The starting design is a 63-residue, three-helix minibinder set against an SCP-2 sterol transfer family protein from Actinomycetota.

Target: MEKYPFLSPEWIERVRDIRQAYSVQSDTPSVDVAIRMNQIVTDVPFGDSEVKIYIDSSEGFIDIELGELEDAEITIRIDYETAKSIFVDLDFQVAMTAFMAGKIRVTGDFTKLIALQSAFSPESLSPNEIVAKIKDLTS

Starting design: MSRRARRRHRAQQKRVVALFRRNGLEEQAENIRSAYEILSKKDTPASRVFYRLGAEIEEYFNQ

Predicted structure:
């Protein structure tokens, strides 16, 4: 019913609520890929036009929050619309095309991105309840 | 990993890195080159995905 802009503070809070509810219920700290990654999202249509988020799965559960890790293994710089296509719509063809067009800039251990992509490819991520709920609340 | 597979992967590495460089994508070329060096040492799910992506990259640039 209510939708929130991708990466807005409200969106982050709602996504955290979903992740926490399903983590407790499904007993799912199942993370086969340990990664500490920063993302700098540019051309954001609100606020300061740039949003920093991090992903940390090094302790057995996925943590996604506003901010940045000082010791991240990999940092990705990517524009808002491209990031939305990849993370909300799971359009990994957009990811490859954007990388080859020079729109995605990666520093650090690039192999962590390859490992993450292999774990979350569109065919590995059959519609699950969490992904569907996140997509439904996103504008 | 077999000697034959290592030769194929080194050949692919040279072609793919050259494609990025020819298109002025030096940062991406270095990302790819370094990934080949790390991932070619062991056969893992990540390395298999990466070699498939390498083939797709060649198809993209050769269209």
């Amino acid at each position: 019913m209510e939708k929130y802009p991708f990466l807005s503070p409200e969106w982050i809070e709602r996504v955290r609520d979903i992740r926490q509810a399903y983590s407790v219920q499904s007993d799912t700290p199942s993370v086969d890929v340990a990664i500490r990654m920063n993302q700098i999202v540019t051309d954001v249509p609100f606020g300061d036009s740039e949003v920093k988020i991090y992903i940390d799965s090094s302790e057995g559960f996925i943590d996604i929050e506003l901010g940045e890790l000082e010791d991240a293994e990999i940092t990705i710089r990517i524009d808002y619309e491209t990031a939305k296509s990849i993370f909300v719509d799971l359009d990994f063809q957009v990811a490859m095309t954007a990388f080859m067009a020079g729109k995605i800039r990666v520093t650090g251990d690039f192999t962590k991105l390859i490992a993450l992509q292999s774990a979350f490819s569109p065919e590995s991520l059959s519609p699950n309840e969490i992904v569907a709920k996140i997509k439904d609340l996103t504008s | 990993m077999s000697r034959r597979a290592r030769r194929r992967h080194r050949a692919q590495q040279k072609r793919v890195v050259a494609l990025f460089r020819r298109n002025g994508l030096e940062e991406q070329a270095e990302n790819i080159r370094s990934a080949y060096e790390i991932l070619s040492k062991k056969d893992t799910p990540a390395s298999r995905v990466f070699y498939r992506l390498g083939a797709e990259i060649e198809e993209y640039f050769n269209q």

Binder helix 2 lies along the target's Phe99, Phe110, Thr111 and Ile114. Its Glu27 forms a salt bridge with target Arg105, while Gln28 and Asn31 hydrogen-bond to the target backbone. Helix 3 covers target Met96, Met100, Ile114, Ala115 and Ser118, and helix 1 contributes Phe20. Throughout, residues numbered above 63 are the target's, and the rest are the binder's. Every structure and binding outcome here is computed, and none is measured.

## Mutant 1: K14R/N31Q/I38V

Lys14 has no lasting target contact, Asn31 touches Phe110 and hydrogen-bonds to the Val106 backbone, and Ile38 meets Thr111. All told, this mutant is predicted to bind more weakly, so the start remains the working design. Gln31 and Val38 keep those contacts, but Gln28 loses its bond to the Ile104 backbone. The longer glutamine may nudge helix 2.

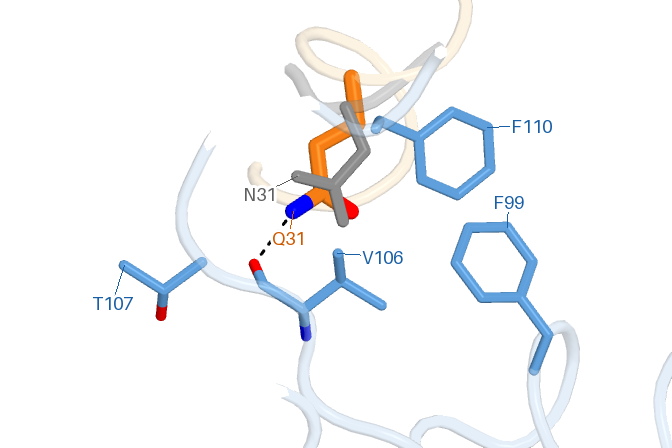
N31Q, with the old side chain gray, the new one orange, and target Phe99, Val106 and Phe110 blue. Throughout, dashed lines are the polar contacts of just the one model drawn; the text follows the consensus of the predictions, so the two can differ.

## Mutant 2: E26P/I57T

Glu26 in helix 2 has no regular target partner, while Ile57 in helix 3 rests on Met100. Predicted binding is sharply down. No reliable bound arrangement emerges, so contacts cannot tell us which substitution matters.

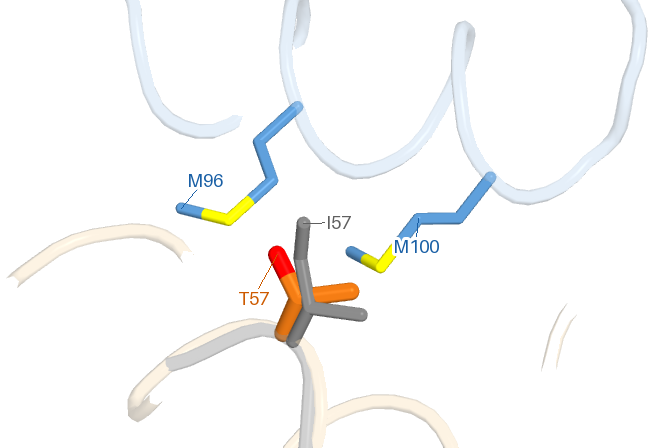
I57T overlaid on the working design's pose, near target Met96 and Met100.

## Mutant 3: A35V/V49L

Ala35 grazes Phe110 and Thr111, and Val49 sits against Ser118. The mutant is expected to associate far less readily than the working design. Its placement is uncertain, but both side chains grow, making crowding a plausible cause.

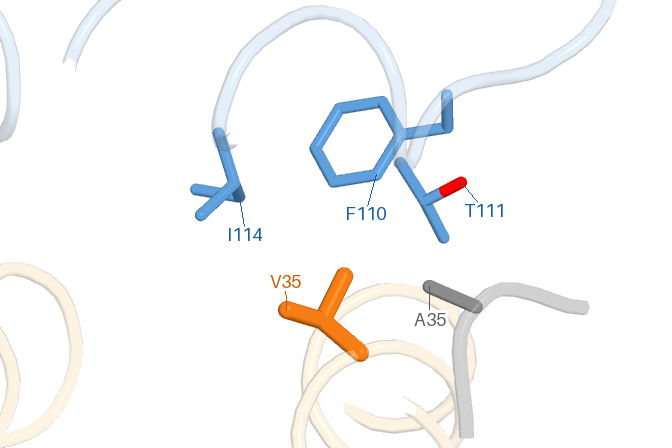
A35V beside target Phe110, Thr111 and Ile114.

## Mutant 4: A35H/F50W

Ala35, at the edge of Phe110, now changes along with Phe50, which leans on Ile114. The prediction is a large loss of binding. No dependable complex results, perhaps because a histidine ring or the larger tryptophan cannot fit.

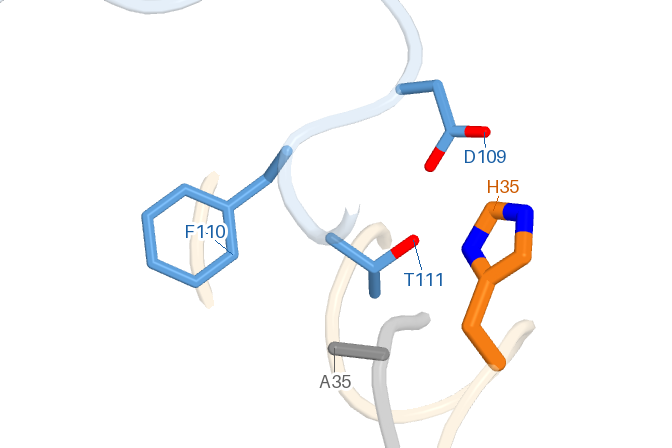
A35H beside target Asp109, Phe110 and Thr111.

## Mutant 5: A46L/Y60S

Near opposite ends of helix 3, Ala46 contacts Ala115 and Tyr60 contacts Met100. Overall, the modelled mutant binds far more weakly and finds no settled position. Leucine may overfill one end, while serine may leave the methionine uncovered at the other.

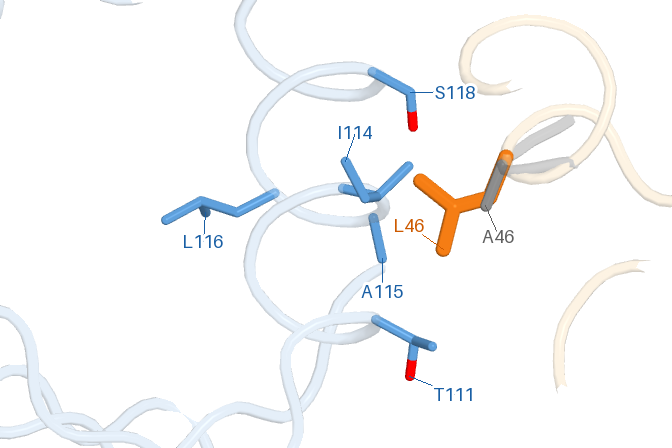
A46L overlaid on the working design's pose, near target Ile114, Ala115 and Ser118.

## Mutant 6: N31S/I57T

Asn31 supplies the bond to the Val106 backbone, and Ile57 a nonpolar contact with Met100. Here computed binding falls steeply. The mutant cannot be placed reliably, though serine may be too short to make the bond.

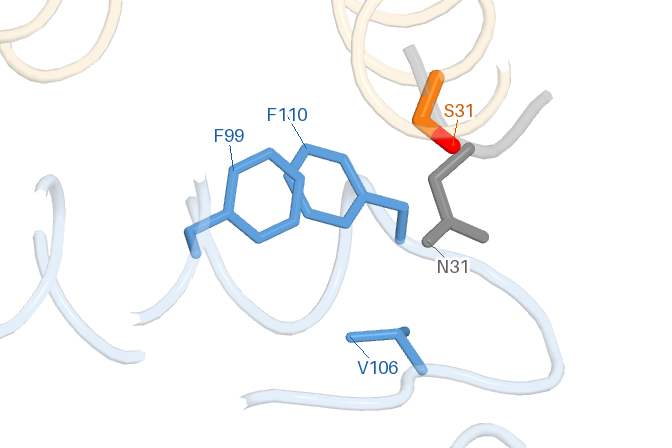
N31S beside target Phe99, Val106 and Phe110.

## Mutant 7: M1P/F50V

Met1 makes no consistent target contact, and Phe50 presses on Ile114. This mutant is predicted to associate more readily and becomes the working design. Val50 only brushes Ile114 and Ala35 settles onto Phe110, while Leu25 leaves Met100 and Ile32 leaves Phe99 and Phe110. Removing the ring may let the helices reseat, although neither substitution is tested alone.

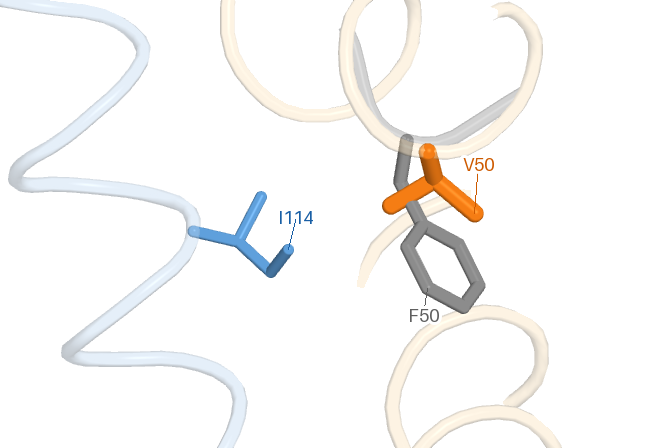
F50V beside target Ile114.

## Mutant 8: N31S/L53I/E56D

Asn31 bonds to Val106, Leu53 skims Met96, Phe110 and Ile114, and Glu56 lies across Met96 and Met100. The computed result is a large loss of binding. Ser31 keeps Phe110 but lacks the backbone bond, Ile53 contacts Met96, and Asp56 scarcely reaches either methionine. Shortening positions 31 and 56 may cost more than Ile53 returns.

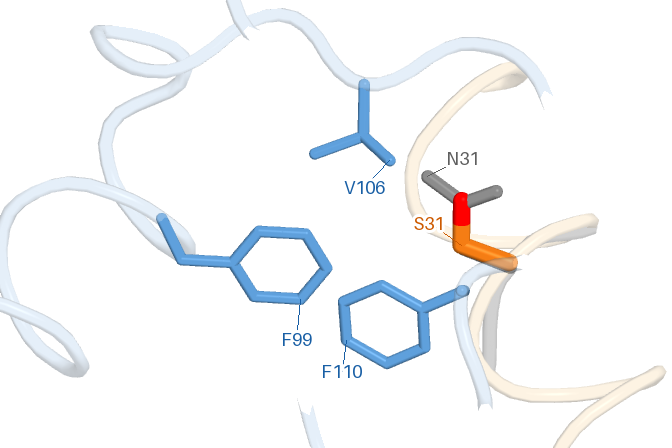
N31S with target Phe99, Val106 and Phe110.

## Mutant 9: R15E/I38V

Arg15 in helix 1 has no steady target partner, and Ile38 touches Thr111. On balance, the mutant is predicted to bind more strongly, and both substitutions carry forward. Val38 retains Thr111, and Leu53 gains Phe99. Valine appears sufficient here, but the contacts do not separate its effect from the charge reversal.

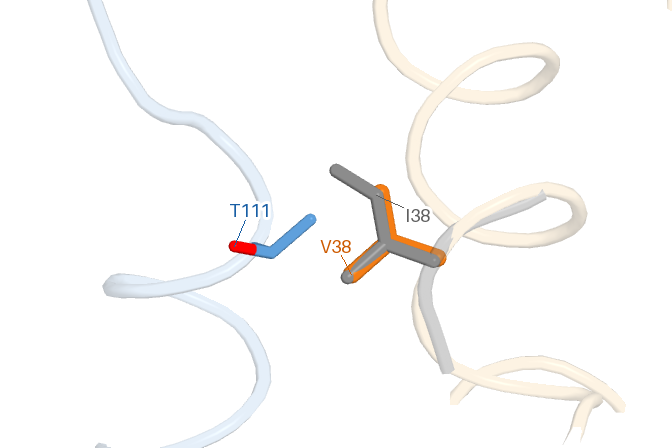
I38V beside target Thr111.

## Mutant 10: V50F/L53F

Val50 lightly touches Ile114, and Leu53 rests on Met96 and Phe99. Modelled binding is down. Phe50 regains Ile114, Ile32 regains Phe99 and Ala46 meets Ala115, but Phe53 holds only Met96, Val49 loses Ile114 and Glu56 loses Met100. Two added rings may prop helix 3 in a poorer position.

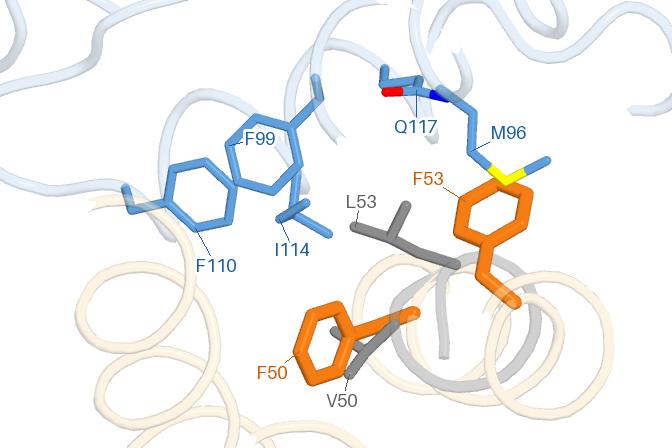
V50F and L53F among target Met96, Phe99, Phe110 and Ile114.

## Mutant 11: Q28M/P45Q/F61I

Gln28 lies against Phe99, while Pro45 and Phe61 just reach Ser118 and Met100, respectively. The mutant is expected to associate much less readily than the working design. With no trustworthy complex to inspect, the cause remains open.

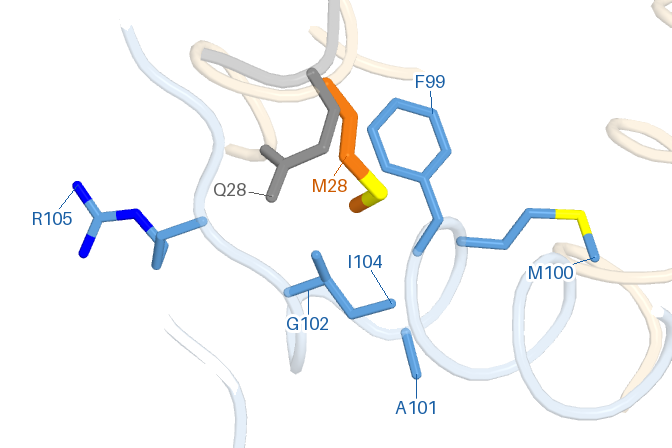
Q28M overlaid on the working design's pose, near target Phe99, Gly102 and Ile104.

## Mutant 12: E15R/E26P/I57T

Neither Glu15 nor Glu26 holds a target contact, and Ile57 meets Met100. The predicted call is a gain in binding, making this the working design. Thr57 keeps Met100, Arg52 picks up Met96, and Leu53 adds Phe110. Proline may suit the start of helix 2, and threonine retains a methyl group for packing. Yet this sequence differs from mutant 2 only by M1P/I38V/F50V, so the effect of E26P/I57T appears to depend on that background.

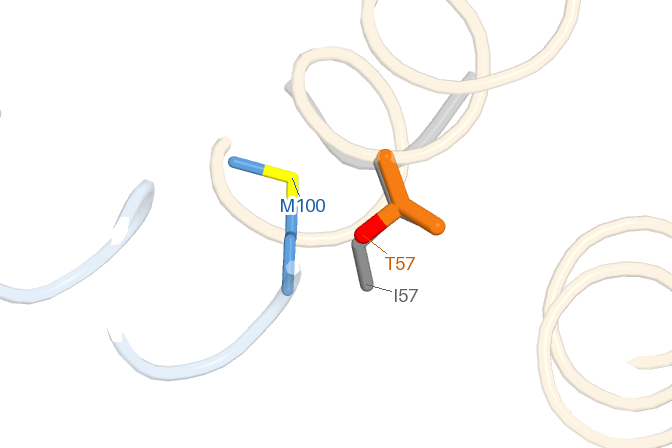
I57T beside target Met100.

## Mutant 13: N31D/A35E/R52Q

Asn31 touches Phe99 and Phe110 while bonding to Val106, Ala35 sits on Phe110, and Arg52 meets Met96. Taken together, the substitutions give far weaker predicted binding, with no well-defined complex. Burying two carboxylates near aromatic rings is probably costly, and aspartate lacks asparagine's hydrogen-bond donor.

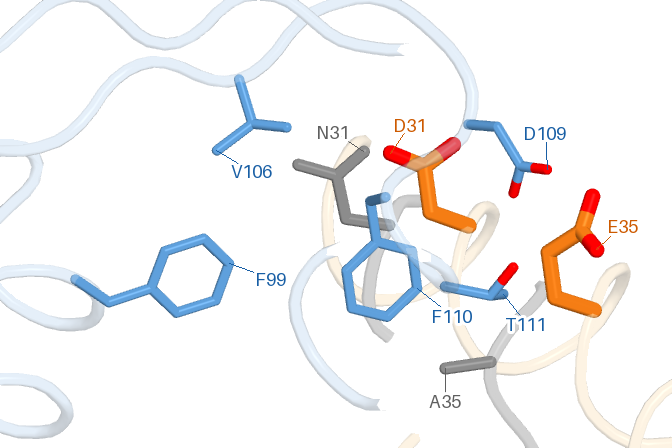
N31D and A35E near target Phe99, Val106, Asp109 and Phe110.

## Mutant 14: E27W/V49N

Glu27 pairs with Arg105, and Val49 contacts Ile114 and Ser118. Computed binding is far down. Trp27 touches Arg105 without a salt bridge, and Asn49 hydrogen-bonds to Ser118 but leaves Ile114. Leu25 gains Gly102, while Asn31 loses Phe99, Arg52 loses Met96 and Glu56 loses its bond to Gln93. The new contacts seem a poor exchange for charge pairing and nonpolar packing.

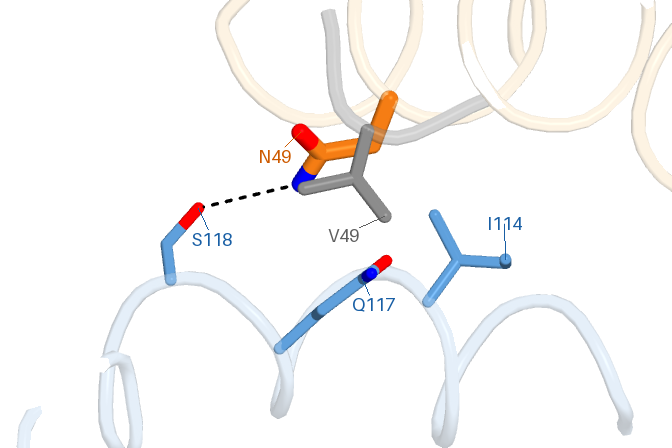
V49N beside target Ile114, Gln117 and Ser118.

## Mutant 15: Q28S/P45S/T57F

Gln28 rests on Phe99 and bonds to its backbone, Pro45 grazes Ser118, and Thr57 contacts Met100. The mutant is predicted to associate far less readily, and its position is unresolved. Serine may fall short of Phe99, or phenylalanine may crowd Met100.

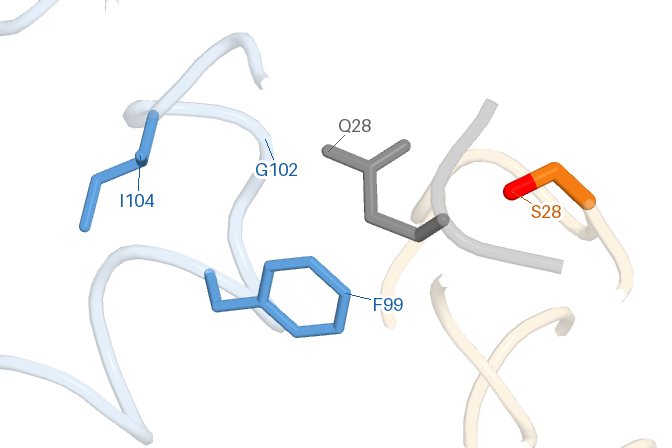
Q28S overlaid on the working design's pose, near target Phe99, Gly102 and Ile104.

## Mutant 16: L25H/N31V

Leu25, in a loop, brushes Met100 and Gly102, while Asn31 engages Phe99, Phe110 and the Val106 backbone. The prediction is a loss of binding. His25 stays peripheral, and Val31 keeps both aromatic contacts but has no side-chain donor for the backbone bond, which is the likely cost.

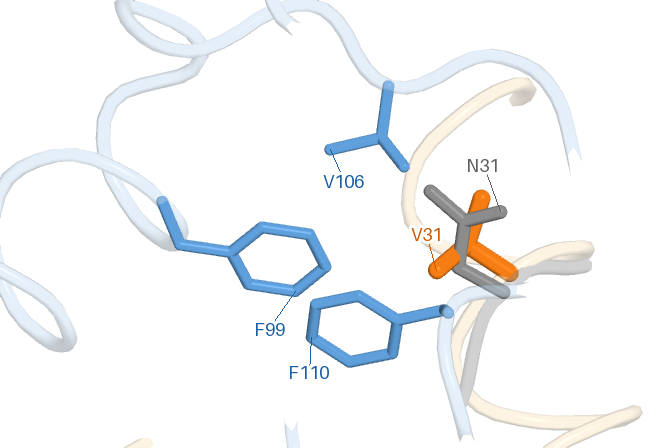
N31V beside target Phe99, Val106 and Phe110.

## What the target wants

The best design is mutant 12, which carries M1P/E26P/I38V/F50V/I57T and is predicted to bind far better than the start, with a confidently modelled interface.

Final design: PSRRARRRHRAQQKRVVALFRRNGLPEQAENIRSAYEVLSKKDTPASRVVYRLGAETEEYFNQ

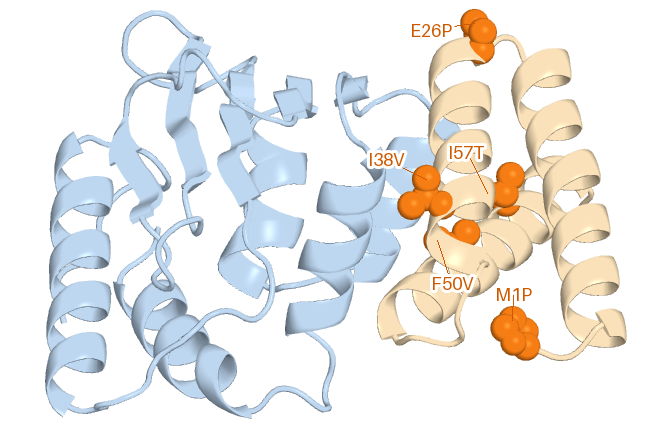
The final complex, with the target pale blue, the binder pale orange and side chains that differ from the start as orange spheres.

The predictions favor nonpolar cover for the target's Met96, Phe99, Met100, Phe110 and Ile114, supplied by binder Phe20, Leu39, Val49, Leu53 and Tyr60. They also favor compact side chains alongside: alanine at 35, valine at 38 and 50 and, in that setting, threonine at 57.

The preferred polar residues have the reach and chemistry for specific target partners: Glu27 for Arg105, Gln28 and Asn31 for the Phe99 and Val106 backbone, and Glu56 for Gln93. Every mutant replacing Asn31 fares worse.

Because substitutions always come in groups, each preference is an inference. With that caution, the predictions argue against added bulk or charge at 35, rings at both 50 and 53, and replacements that give up the salt bridge or the backbone hydrogen bonds.